# Fitting a minibinder to a helix of Chloroflexota carbonic anhydrase

The starting design is a 65-residue helical minibinder that sits along a helix near the N-terminus of its target, a carbonic anhydrase from Chloroflexota.

Target sequence: MSLVHDLLQNNRQWATALKLEAPDFFLKLSKQQKPVFFWIGCCDSRVPANQIIGLMPGEVFVHRNIANIVNSADINCMSALQYAVDVLQVRHVILCGHYGCGGVQAAVHGEGHGIIDYWIWDIKAILTRHEDMLAQAPAERLVDLMCEMNVIEQTYELCRTKVIREAWQRGQPVQVHGWIYGIHDGLLHEVIPEVGQTVDVETVYQAALTAVRQKYVGG

Starting binder: RYDPDSPAGRLQRFLEESGNFRWLPGYAKDEFYRYFEENPELARRVLAATEAGEPFIDAFDRLRQ

A binder loop carrying N20, W23, L24 and P25 meets target N10, Q13 and W14. Binder helix 2 covers a largely hydrophobic patch around target A17, L18 and L20, with E21 at its edge. Binder helix 4 lies against target R12, Q13, T16 and L20.

Nothing here is measured in a lab: both the structures and the effect of each change are computed predictions. Each step makes replacements in the current lead, meaning the best binder so far, and is judged against it.

## The loop and the adjoining helix

Step 1. Following W23R/Y27F, the complex is predicted to be less stable. In the lead, binder W23 rests on target N10, while binder Y27 hydrogen-bonds to target W14 and touches L18 and M56. Phenylalanine lacks the tyrosine hydroxyl, and arginine swaps a broad ring for a flexible, charged chain. Either could matter, but the variant cannot be placed reliably, so its contacts are unknown.

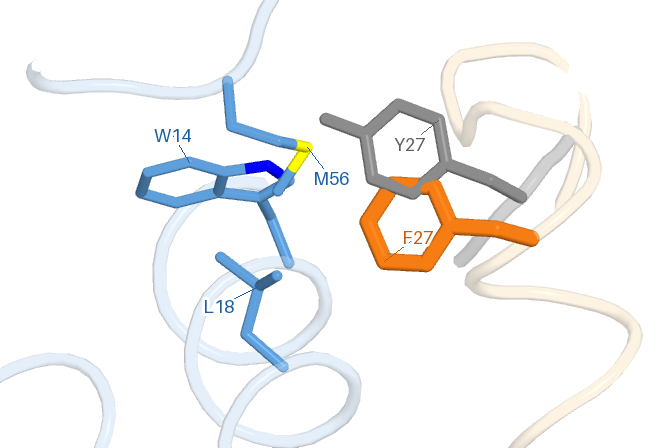
Y27F beside target W14, L18 and M56, with the old side chain in gray, the new one in orange and target residues in blue. In every panel, a dashed line is a polar contact in that particular model; the text follows the consensus of the predictions, so the two can differ.

Step 2. Next comes N20Q/A28P, and predicted binding worsens sharply. Binder N20 makes a backbone hydrogen bond with target Q13, and binder A28 only grazes target A17. No trustworthy arrangement emerges for the variant. Proline may distort helix 2, though a cost from the longer glutamine cannot be excluded.

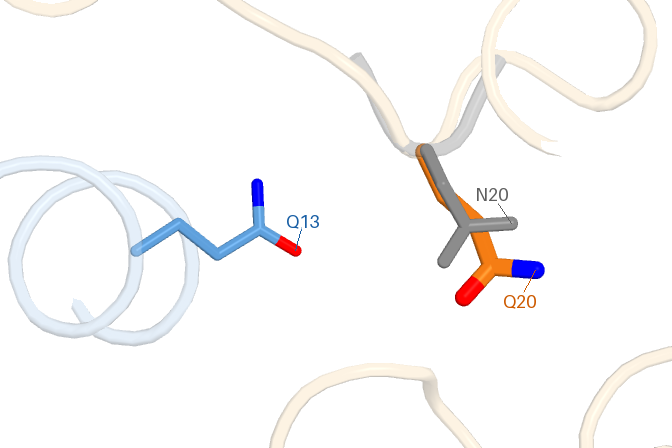
N20Q near target Q13, with the variant laid onto the lead's pose.

Step 3. For L24H/F32L, the computation gives much weaker binding. Binder L24 lies against target Q13 and W14, and binder F32 spans target T16, A17 and L20. The variant's position is uncertain, but a more polar histidine and a smaller leucine plausibly weaken packing at the center of the site. The starting design remains the lead.

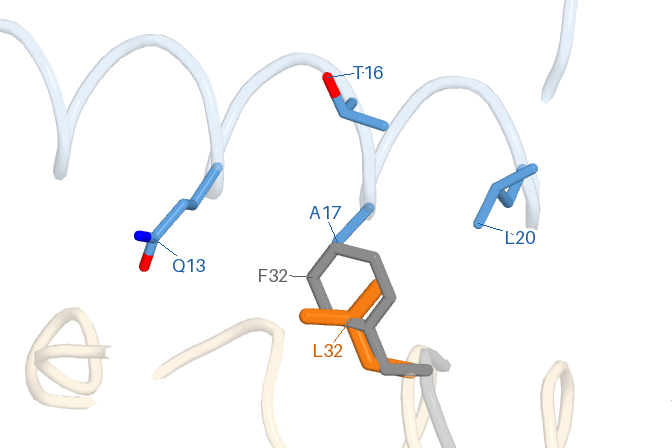
F32L with target Q13, T16, A17 and L20.

Step 4. With Q12L/W23Y, the modelled complex seems more tightly bound. Binder Y23 keeps the packing against target N10 and adds a backbone hydrogen bond to it. Binder L24 gains one to the same residue, and binder F21 now meets target Q13. Position 12 in binder helix 1 has no consistent target contact either way. The smaller ring may let the loop settle closer, although leucine could help indirectly. Both replacements carry forward.

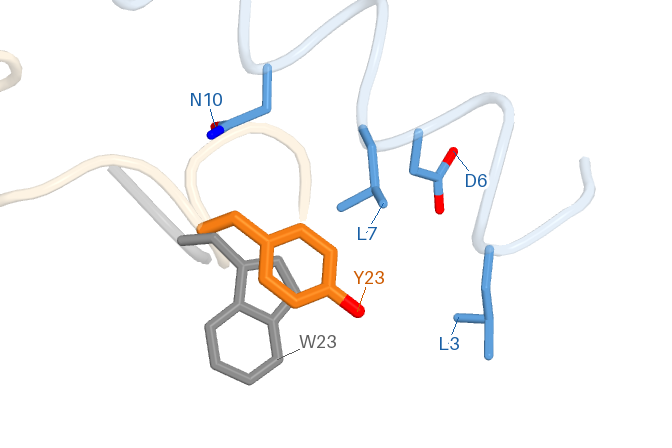
W23Y with target L3, D6, L7 and N10.

## Helix 2 and the patch around target L20

Step 5. The A28G/Y35Q variant shows a large loss of predicted affinity. In the lead, binder A28 brushes target W14 and A17, and binder Y35 leans on target L20. The variant has no dependable placement. Glycine tends to loosen helices and glutamine removes an aromatic surface, so both are suspects.

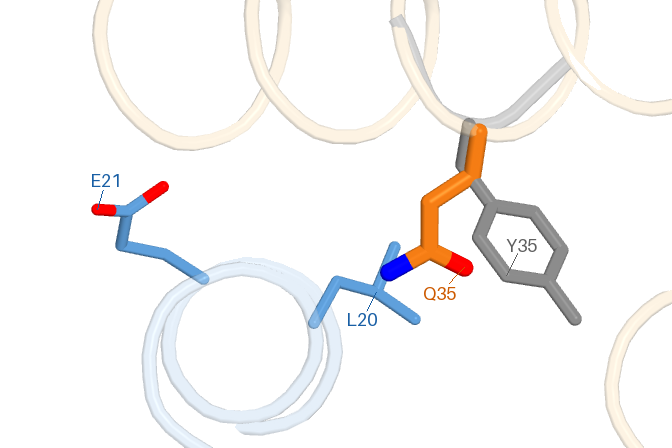
Y35Q near target L20 and E21, with the variant superimposed on the lead's pose.

Step 6. G26A/E31I is strongly favorable for predicted binding. Binder E31 lies against target A17 and E21, putting two negative charges close together. I31 keeps both contacts, removes the like-charge pairing and also reaches target L20. Binder R34 recovers the salt bridge to target E21 seen in the starting design, while binder Y23 loses its backbone hydrogen bond to target N10.

Charge relief and better hydrophobic packing are the likely explanation. Binder position 26 makes no steady target contact before or after, but alanine may stiffen helix 2, so the credit cannot be divided. This variant becomes the current lead.

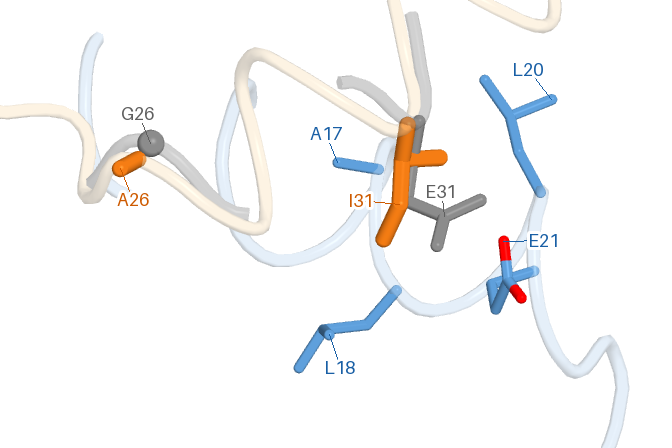
E31I and G26A, with target A17, L18, L20 and E21.

## Helix 4, helix 2 and the periphery

Step 7. Following I57L/F60R, the modelled complex is far less stable. Binder L57 touches target R12, Q13 and T16 just as isoleucine does. Binder R60, however, only skims target T16 and L20, which phenylalanine covers, and binder D61 loses its salt bridge to target R12. Lost packing and a new positive charge near that arginine may both contribute.

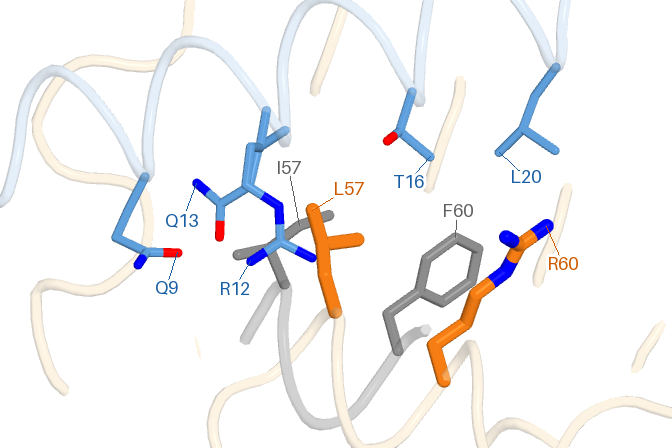
I57L and F60R facing target R12, Q13, T16 and L20.

Step 8. Here the pair is P25L/I31Q, and predicted binding falls steeply. Binder P25 sits on target W14, and binder I31 covers target A17, L20 and E21. The new contacts cannot be read with confidence. Losing proline may relax the loop, while glutamine, though uncharged, is probably a poorer partner for this greasy patch.

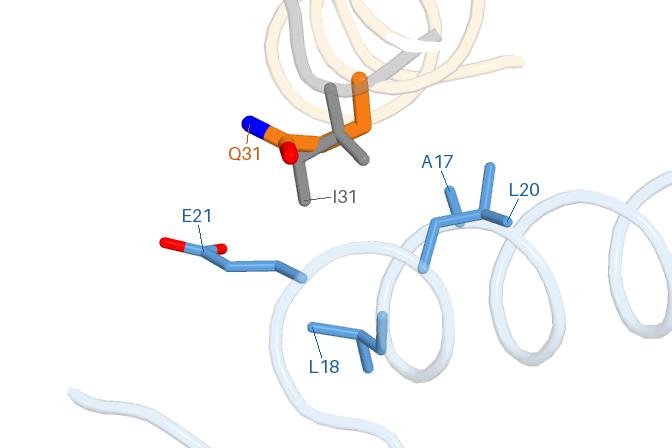
I31Q with target A17, L18, L20 and E21.

Step 9. Computed binding for E38R/Q65R is about unaltered. Neither binder position holds a steady target contact before or after, which probably explains why the added positive charge is tolerated. Binder Y27 loses its packing against target W14 without evident cost. The lead stays as it is.

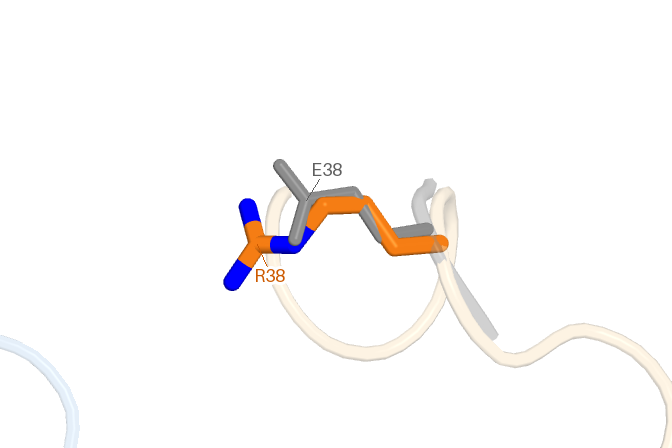
E38R, with no target residue close enough to be drawn.

## The face toward target R12 and T16

Step 10. With Y23H/I57L, the predicted complex seems more loosely bound. In the current lead, binder Y23 reaches target L7 and N10, whereas the smaller histidine meets only N10. Binder L57 again keeps the contacts of isoleucine. Elsewhere, binder L24 loses its backbone hydrogen bond to target N10, and binder F32 and F56 come away from target Q13. Either replacement could be shifting the fit.

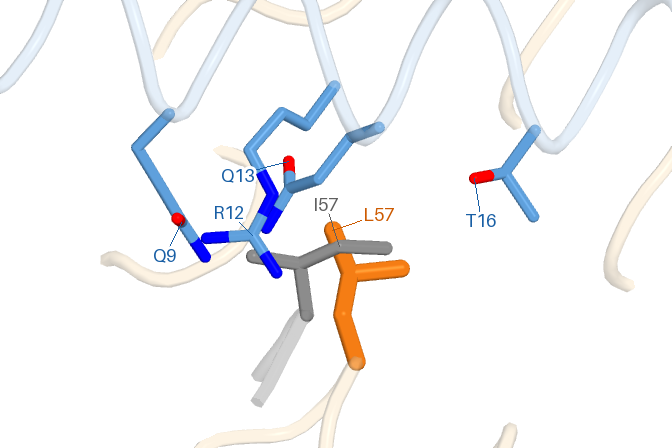
I57L with target Q9, R12, Q13 and T16.

Step 11. The I57A/F60I variant loses predicted affinity. Binder A57 retains target R12 but no longer reaches Q13 or T16. Binder I60 gives up target L20 and hardly meets T16, and binder Y27 stops packing against target W14. The smaller side chains appear to leave this face underfilled.

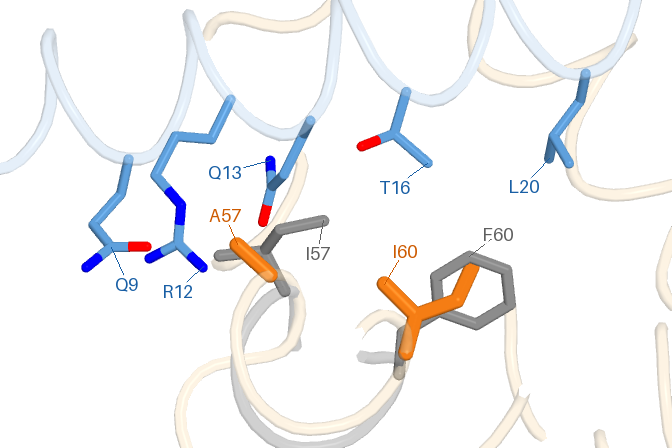
I57A and F60I opposite target R12, Q13, T16 and L20.

Step 12. D58H/F60Y is strongly unfavorable for computed binding. Binder D58 forms a salt bridge with target R12, while histidine finds no stable partner. Binder Y60 keeps target T16 but loses L20, and the packing of binder Y27 against target W14 also goes. The missing charge pair and a hydroxyl introduced beside a nonpolar surface are both plausible costs.

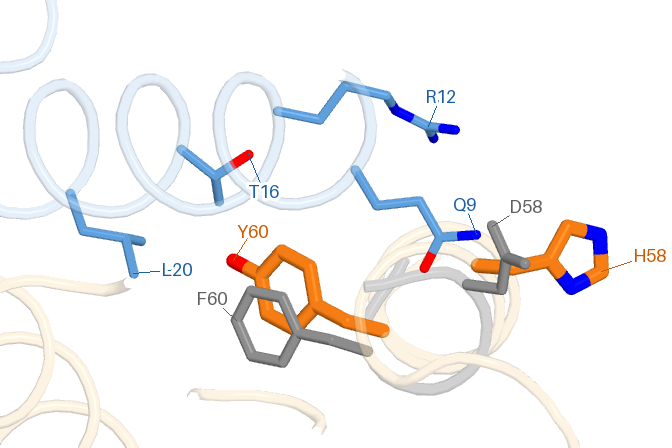
F60Y and D58H with target Q9, R12, T16 and L20.

## Side-chain shape along the target helix

Step 13. Following I31Y/E51K, the complex is expected to be less stable. Binder Y31 still touches target A17 and E21 but trades L20 for L18, which binder Y27 no longer contacts. Position 51 in binder helix 3 has no steady target contact with either charge. The pattern suggests that the bulky ring competes with its neighbor and leaves target L20 less covered.

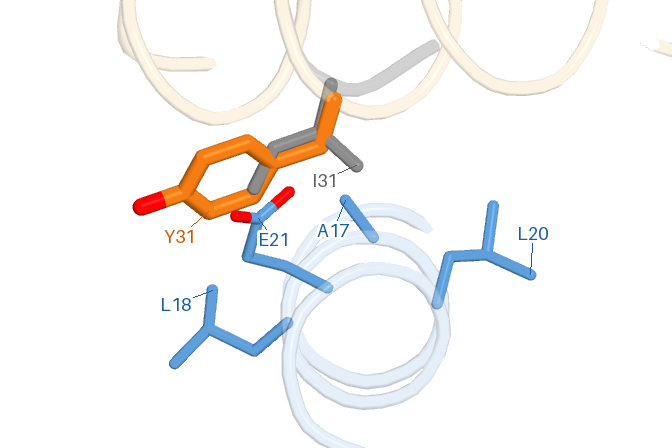
I31Y with target A17, L18, L20 and E21.

Step 14. Now consider Y27R/F32L: predicted binding worsens greatly. Binder R27 keeps target M56 and forms a salt bridge with E21, but gives up the tyrosine's hydrogen bond to W14 and its packing against W14 and L18. Binder L32 holds only target A17, where phenylalanine also covers Q13, T16 and L20. Binder I31 picks up target L18, and binder I57 picks up target Q9. These gains apparently cannot make up for two aromatic rings.

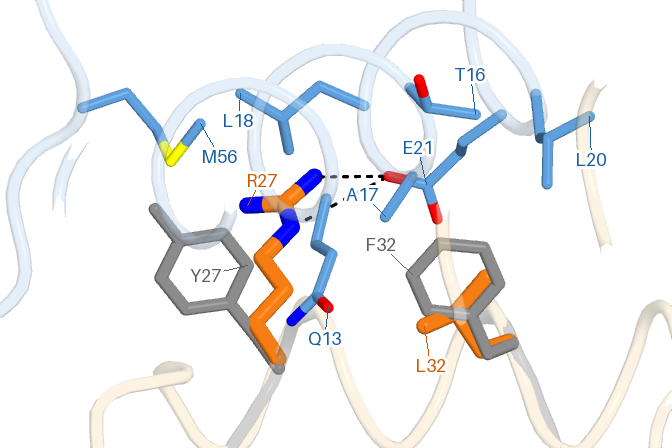
Y27R and F32L among target Q13, T16, A17, L18, L20, E21 and M56.

Step 15. For Y23L/I57F, computed binding is much weaker. Binder L23 keeps target N10 but loses L7. Binder F57, despite its size, touches only target R12 and drops Q13 and T16, while binder D61 loses its salt bridge to R12. Shape seems to matter beyond hydrophobicity, though the two effects are not separated.

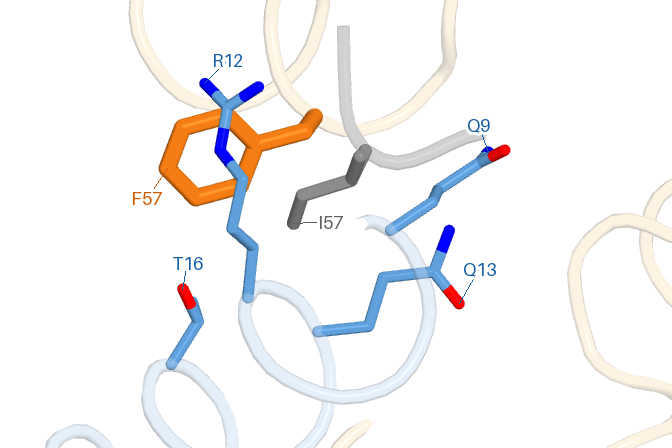
I57F with target Q9, R12, Q13 and T16.

## The whole interface

The best design overall is the step 6 lead, Q12L/W23Y/G26A/E31I. It is predicted to bind far better than the start, and its interface is modelled with confidence.

Final binder: RYDPDSPAGRLLRFLEESGNFRYLPAYAKDIFYRYFEENPELARRVLAATEAGEPFIDAFDRLRQ

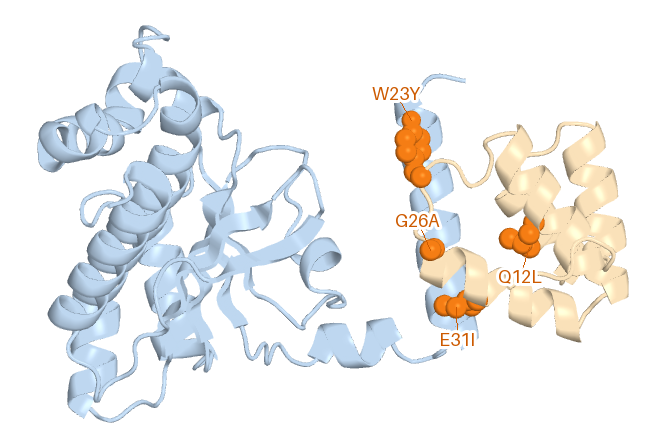
The final complex, with the target in pale blue, the binder in pale orange and the side chains that differ from the start as orange spheres.

Every step changes two residues, so preferences at single positions are inferences. In the binder loop, the predictions favor tyrosine at 23 against target L7 and N10, with L24 and P25 kept over target W14. On helix 2, they favor aromatic residues at 27, 32 and 35 to cover the target from Q13 to L20. Position 31 suits a compact hydrophobe such as isoleucine, with binder R34 paired to target E21. On helix 4, they favor I57 and F60 over target T16, with the acidic D58 and D61 facing target R12.

The predictions argue against a negative charge beside target E21, glycine or proline within helix 2, and shrinking the central aromatics or making them charged or polar. Extra bulk at binder positions 31 and 57 also looks unhelpful. Charge changes seem best tolerated away from the contact surface, at binder positions such as 38 and 65.